Fitting a small helical binder to a beta sheet

The exposed face of a beta sheet is an awkward thing to grip. Its backbone hydrogen bonds are mostly spent between strands, so a binder has to work largely with the side chains on top, covering the greasy ones without stranding the polar ones away from water. That is the problem posed by this site on a DUF3887 domain-containing protein from Flavobacteriales.

The target sequence is: MKTSIKILALMLMMITSCDMNTRLTTTELTEQVQEHILEKWEELYSEEELDEVELKSFILVHKSDNEYSGVLETIEYGEEYSYTVSVIYDGEYFSWEILY

The starting binder, a 94-residue minibinder, is: SKEAGIARLSALIEKYKDNQAAVFSIAQIRLDYDEGVKALAEVLALKDEGMSDEDIATVLRDTYGQSDEQIEDYLAAINDPDVAADLKAFLASL

Here is the predicted structure of the unmutated complex.
């Protein structure tokens, strides 16, 4: 039986370790958000499930002020998926939510 | 269909993964698809008519609400002949 992993819609508050004098660039924020998404997947899914899930790409676009929107592309059990990710980043904290 | 269009944009993101301006501009279209397709069609038509980058930037800012960073990437993408050709082919496929 093929099981599609539904990536949870999570409202996660993440504290960045970056210097308070420097706002992360969109590229740097992308790396931080991607790392936290992968860490969350490792918490939620078994090793067998993770062997079948590949993060293909993650791209953020800065919408306005603290609002970012992302494209998350995966291969899950041999099938390609594309998700929209909502990211809020105030220069100190970020949160992300995968929208289904 | 919209799903087919999104799949084509995903293929373009992979094709241009090493071109940061292209990737961000294609992702922007993917993220606000209906409005993004309209903006792309208008901007490419205006560029073909000879409109300057400055005037195209004004359209992106005033009509489509894009930030200066988004506009910079957008202009770089449509000024790349390979990217522009693929974006035109994308529109033609819709």
């Amino acid at each position: 039986m093929k099981t599609s992993i539904k990536i949870l819609a999570l409202m996660l508050m993440m504290i960045t370790s970056c210097d308070m004098n420097t706002r992360l660039t969109t590229t740097e924020l992308t790396e931080q958000v991607q790392e936290h998404i992968l860490e969350k997947w490792e918490e939620l899914y078994s090793e067998e499930e993770l062997d079948e899930v590949e993060l293909k790409s993650f791209i953020l676009v800065h919408k306005s002020d603290n609002e970012y929107s992302g494209v998350l592309e995966t291969i899950e059990y041999g099938e390609e998926y594309s998700y929209t990710v909502s990211v809020i980043y105030d220069g100190e904290y970020f949160s992300w939510e995968i929208l289904y | 269909s919209k799903e087919a269009g999104i799949a084509r944009l995903s293929a373009l993101i992979e094709k241009y993964k090493d071109n940061q301006a292209a990737v961000f501009s294609i992702a922007q279209i993917r993220l606000d698809y209906d409005e993004g397709v309209k903006a792309l069609a208008e901007v490419l038509a205006l560029k073909d008519e000879g409109m300057s980058d400055e005037d195209i930037a004004t359209v992106l800012r005033d009509t489509y609400g894009q930030s200066d960073e988004q506009i910079e990437d957008y202009l770089a993408a449509i000024n790349d002949p390979d990217v522009a050709a693929d974006l035109k082919a994308f529109l033609a496929s819709l």

Every structure here is a computed model, and every effect on binding is judged from those models rather than measured.

The target's strands present hydrophobic I59, V61 and V71 alongside polar S69, E73, S82 and T84. At the start, the binder's I13, V23 and F24 rest against I59, its Q28 against V61, and its L31 across V61, S69, G70 and V71. Binder S10 and R30 supply hydrogen bonds. Each step alters the running best, which at first is this starting design.

Should we worry that E69W might wreck the modelled binding? Yes, binding is predicted to become far worse. Binder E69, in the fifth helix, has no steady contact with the target, and with tryptophan there the complex has no reliable placement. The contacts do not explain why trading this charge for a large ring costs so much.

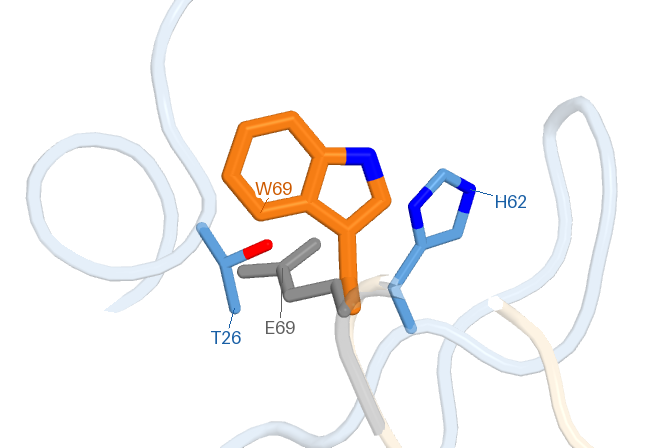
E69W near target T26 and H62, overlaid on the earlier pose, with the old side chain gray, the new one orange and target residues blue. Dashes in these pictures mark polar contacts in a single prediction; the text counts only contacts that most of the models share.

Would you expect S10V, A27Y and R30T together to destabilise the complex? Yes, it is likely much less stable, and its arrangement becomes uncertain. Valine cannot keep binder S10's hydrogen bond to target E73, and threonine lacks R30's reach toward target S82 and T84. Tyrosine adds bulk where A27 only grazes target I59, V61 and V71. Any of the three could be responsible.

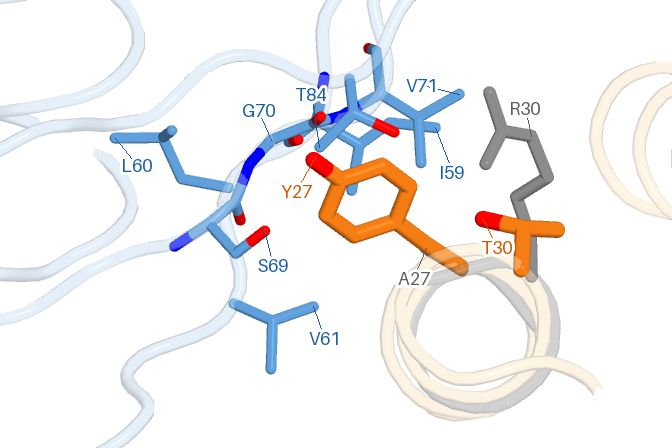
A27Y and R30T, overlaid on the earlier pose, with target I59, V61, V71 and T84.

Does R30E improve predicted binding? No, it makes it far worse. From the second helix, binder R30 lies against target V71 and hydrogen bonds to T84 and to both the side chain and backbone of S82. The glutamate version has no dependable pose, plausibly because a shorter, negative side chain cannot donate those bonds.

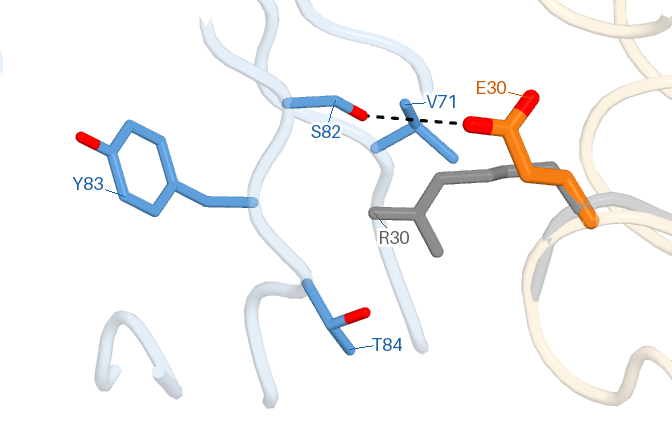
R30E with target V71, S82, Y83 and T84.

Is R30S a threat to binding in the model? Yes, a large loss is predicted, with no clear docking position. Serine is uncharged and can donate a hydrogen bond, but it is probably too short to cover target V71 and reach S82 and T84 as arginine does.

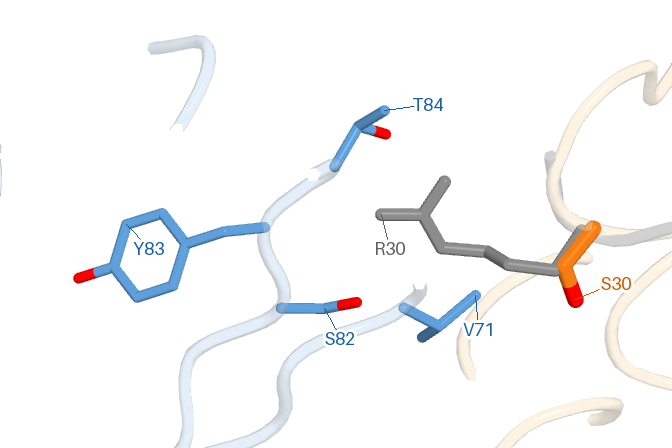
R30S with target V71, S82, Y83 and T84.

Would S10H be expected to loosen the complex? Yes, the complex is likely destabilised, though less severely than in the preceding steps. Binder S10, in the first helix, hydrogen bonds to target E73. Histidine could do so in principle, but the model cannot place this variant with confidence. A small hydroxyl may simply fit the spacing better than a ring.

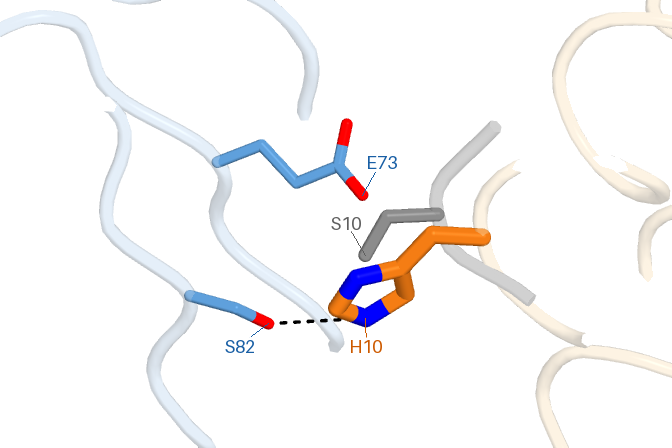
S10H with target E73 and S82.

Do E14I, Q20E and L31K together strengthen the modelled binding? No, it is predicted to be much weaker, and the pose is unresolved. Binder E14 only brushes target K56, and Q20 has no steady partner. L31K puts a charge where leucine covers target V61 and V71, which makes it a natural suspect, but this step cannot separate the three.

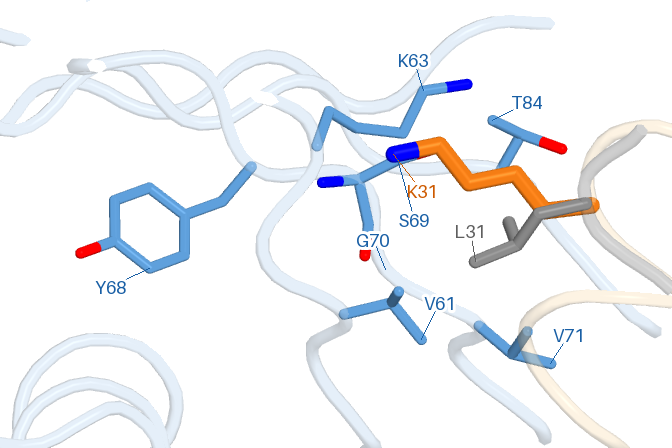
L31K, overlaid on the earlier pose, with target V61, S69, G70 and V71.

Might L31Y alone spoil the predicted binding? Yes, it is expected to worsen sharply. Binder L31 lies over target S69 and G70, between V61 and V71, and with tyrosine no trustworthy pose emerges. Since tyrosine keeps much of leucine's hydrophobic character, its longer, rigid shape is the likelier problem.

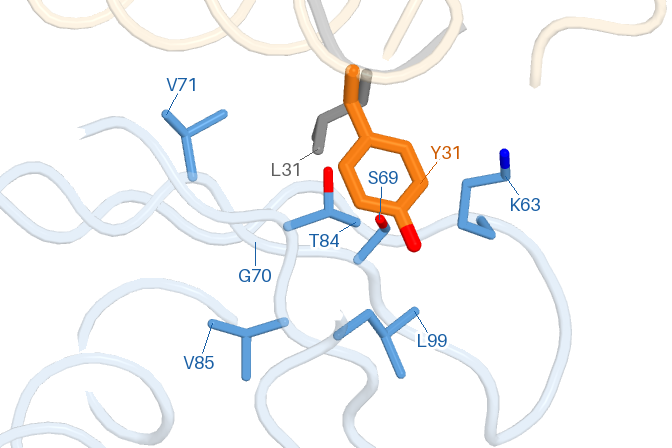
L31Y, overlaid on the earlier pose, with target S69, G70, V71 and T84.

Would you expect F24D to unsettle the complex? Yes, it is likely to be strongly destabilised. Binder F24, in the second helix, rests on target I59, whereas the aspartate variant finds no convincing position. A short, charged side chain offers isoleucine little to pack against and is costly to pull out of water, which may explain the loss.

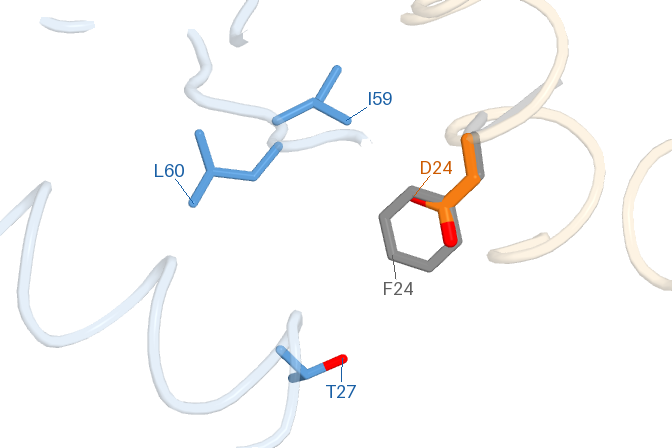
F24D, overlaid on the earlier pose, with target T27, I59 and L60.

Does combining E14K, L31W and E69D help the computed binding? No, it comes out far worse, with the binder's placement in doubt. Lysine at binder position 14 brings a positive charge near target K56, and tryptophan is bulkier still than the tyrosine tried at 31. E69D shortens a side chain with no steady target contact. The first two are plausible liabilities, but neither is isolated here.

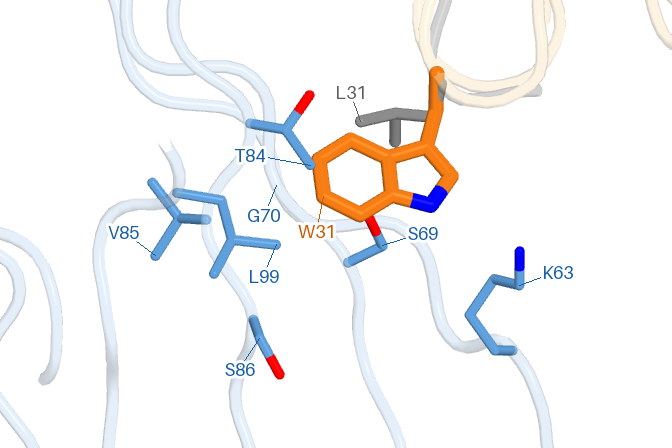
L31W, overlaid on the earlier pose, with target K63, S69, G70 and T84.

Is there reason to worry about I6E, Q28K and E69Q together? Yes, binding is predicted to fall steeply, and no reliable pose remains. The step puts charges at binder position 6, where isoleucine skims target S82, and at 28, where glutamine leans on target V61. It also neutralises binder E69. How the damage divides among them is unknown.

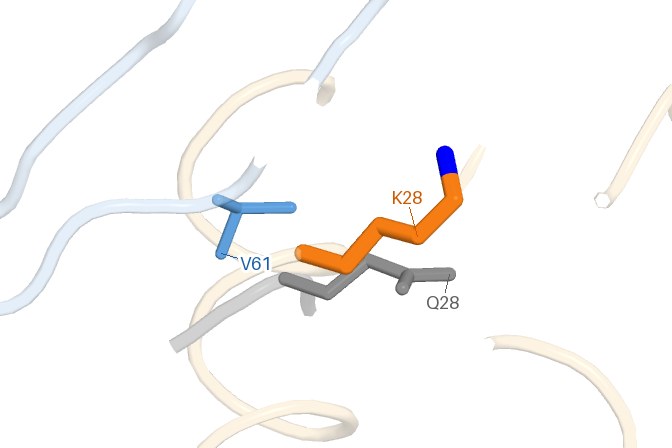
Q28K with target V61.

Would you expect L31V to destabilise the complex? No, the complex is likely stabilised. Binder V31 still sits against target S69 and G70, but gives up leucine's packing on V61 and V71, so the gain does not come from added contact there. A compact side chain may let the helix seat more comfortably on the sheet, which would also fit the losses in the variants carrying tyrosine, tryptophan or lysine. L31V is carried forward into the running best.

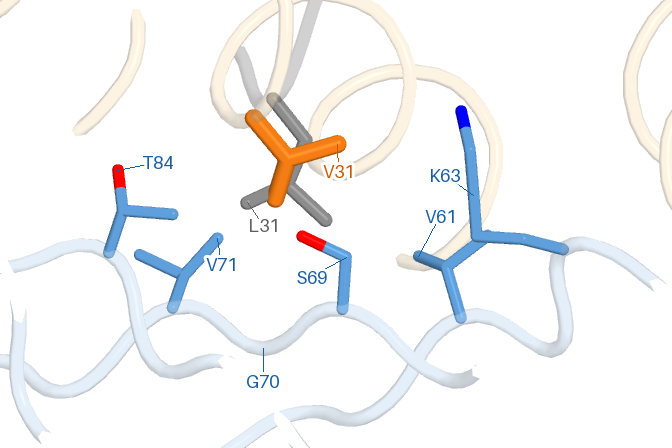
L31V with target V61, S69, G70 and V71.

Does I6L improve binding in the model? No, it is predicted to make it far worse. Binder I6, in the first helix, makes only glancing contact with target S82, yet the leucine variant cannot be docked with any certainty. The contacts offer no explanation for so large an effect from moving a methyl branch.

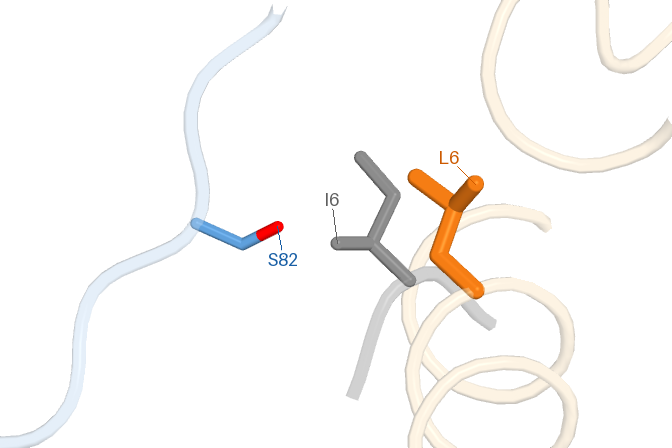
I6L with target S82.

Should we fear for the predicted binding with F24M? No, it should be enhanced. Phenylalanine's packing on target I59 gives way to light contact between methionine and target I59, L60 and V61, and binder Q70 stops packing on V61. These contacts do not obviously explain a gain. Perhaps a flexible side chain adapts well to the strand while keeping the nonpolar surface that aspartate lacks. F24M joins L31V in the running best.

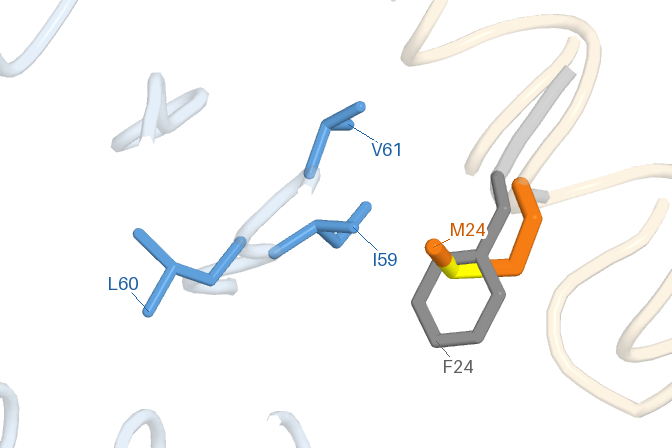
F24M with target I59, L60 and V61.

Would M24Y, S67T and Q70S together be expected to weaken the complex? No, it is likely more stable. Where methionine only brushes the strand, binder Y24 packs on target V61 and hydrogen bonds to the backbone of H62. In a binder loop, T67 makes slight contact with target H62 and K63, where serine had no steady partner. Shortening binder Q70 to serine removes its faint contact with target V61 and H62.

Tyrosine's pairing of a ring with a hydroxyl looks well suited to a spot offering both a hydrophobic side chain and an available backbone group. Still, the improvement belongs to the three changes as a set, and all three enter the running best.

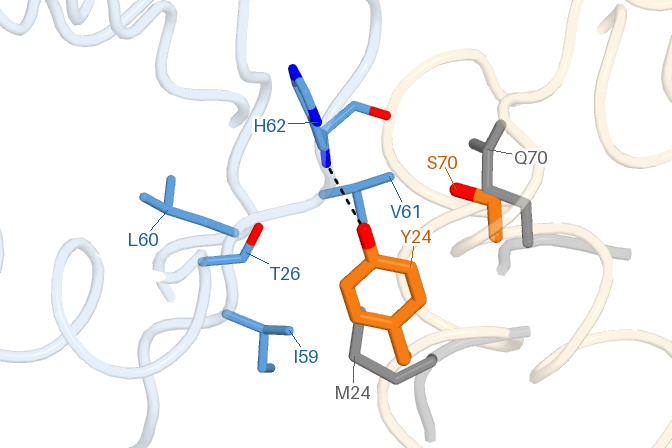
M24Y and Q70S with target I59, L60, V61 and H62.

Does R30E improve predicted binding on this updated binder? No, it makes it far worse, and this time there is a pose to inspect. Binder E30 keeps the packing on target V71 and a hydrogen bond to S82, but loses arginine's bonds to the S82 backbone and T84. It also puts a negative charge near target E73. The missing bonds and the repulsion probably both contribute.

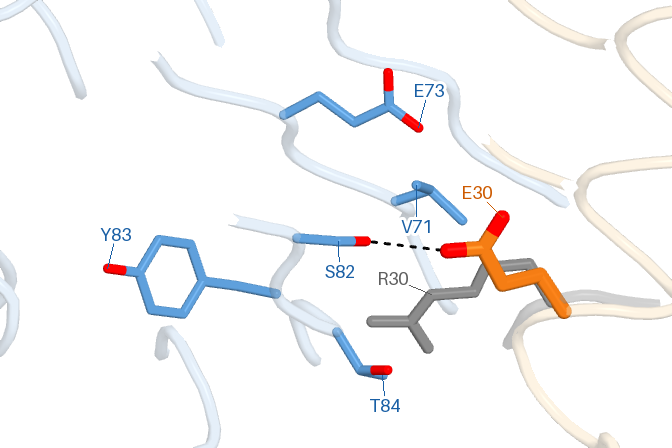
R30E with target V71, E73, S82 and T84.

Could A85E harm the modelled binding? No, it seems to leave it about the same. Binder position 85, in the sixth helix, has no steady target contact as either alanine or glutamate, so the new charge presumably has little to act on. The running best keeps alanine.

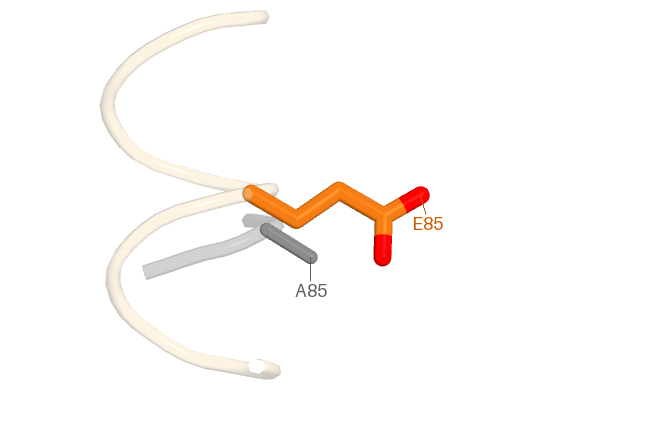
A85E, with no target residue close enough to be drawn.

Would you expect I56L to destabilise the complex? No, stability likely stays much the same. Binder position 56 is in the fourth helix, and neither of these similar hydrophobic side chains engages the target. The change is not kept.

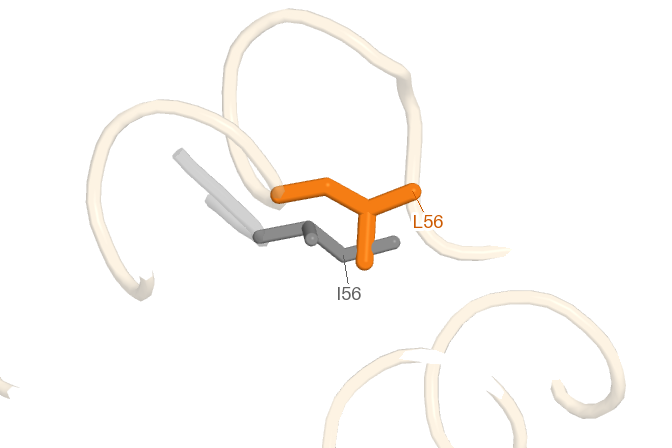
I56L, with no target residue near enough to show.

Does A27S improve the computed binding? No, it is predicted to be far worse. In the running best, binder A27 nestles against target I59, and with serine the pose becomes uncertain. A hydroxyl may be poorly satisfied among the target's hydrophobic side chains here. Taken with the earlier loss in the variant containing A27Y, this suggests a place for something both small and nonpolar.

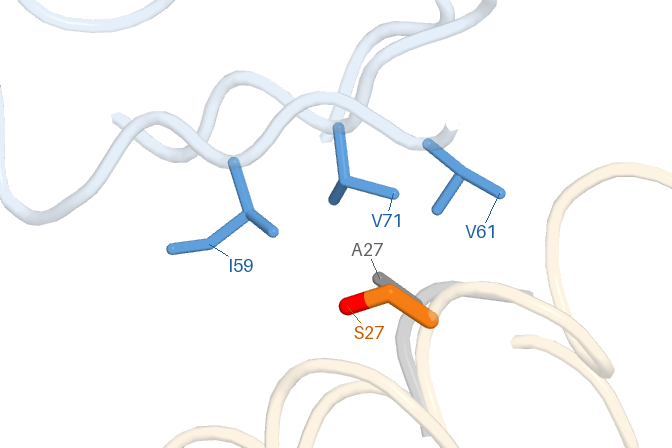
A27S with target I59, V61 and V71.

Should R30Y worry us? Yes, binding is predicted to worsen greatly. Binder Y30 packs on target V71 and S82 and hydrogen bonds to S82, but arginine's bonds to the S82 backbone and T84 are gone. Binder E14 also ends up close to the like-charged target E73. Every replacement tried at 30 removes both a positive charge and a long side chain with several hydrogen-bond donors, and that combination is probably what this spot rewards.

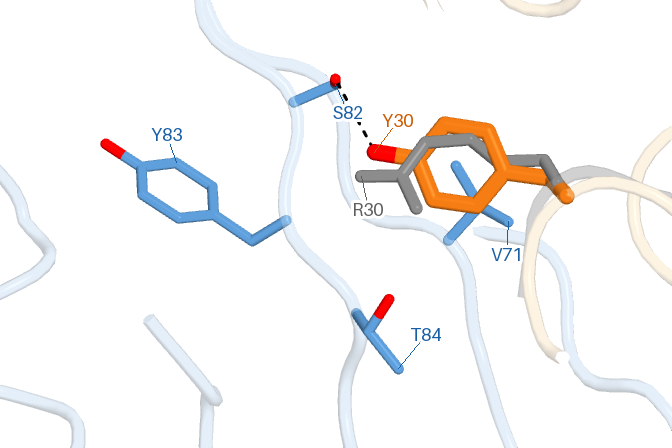
R30Y with target V71, S82, Y83 and T84.

The best design overall carries L31V, F24Y (by way of methionine), S67T and Q70S. It is predicted to bind far better than the start, with a confidently modelled interface.

Its sequence is: SKEAGIARLSALIEKYKDNQAAVYSIAQIRVDYDEGVKALAEVLALKDEGMSDEDIATVLRDTYGQTDESIEDYLAAINDPDVAADLKAFLASL

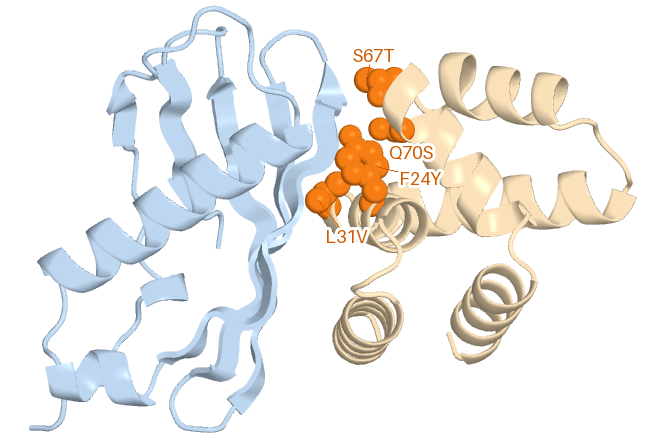
The final complex, with the target pale blue, the binder pale orange and side chains that differ from the start shown as orange spheres.

For this target, the predictions favor a binder whose second helix covers the hydrophobic patch with closely fitted side chains. Binder I13, V23 and a small, nonpolar A27 gather on target I59, while Q28 lies against V61. Position 24 does well with a sizeable, largely nonpolar residue, and in the best design tyrosine both covers target V61 and bonds to the H62 backbone. Position 31 prefers compact valine over target S69 and G70. On the polar side, the models favor serine at binder position 10 for target E73, and arginine at 30 to cross V71 and bond with S82 and T84.

The predictions argue against replacing binder R30, bringing negative charge near target E73, and putting a ring at 10 or 31, aspartate at 24 or a hydroxyl at 27. Binder positions 56 and 85 tolerate the changes tried, but the losses with I6L and E69W show that a residue with little target contact is not necessarily free to vary.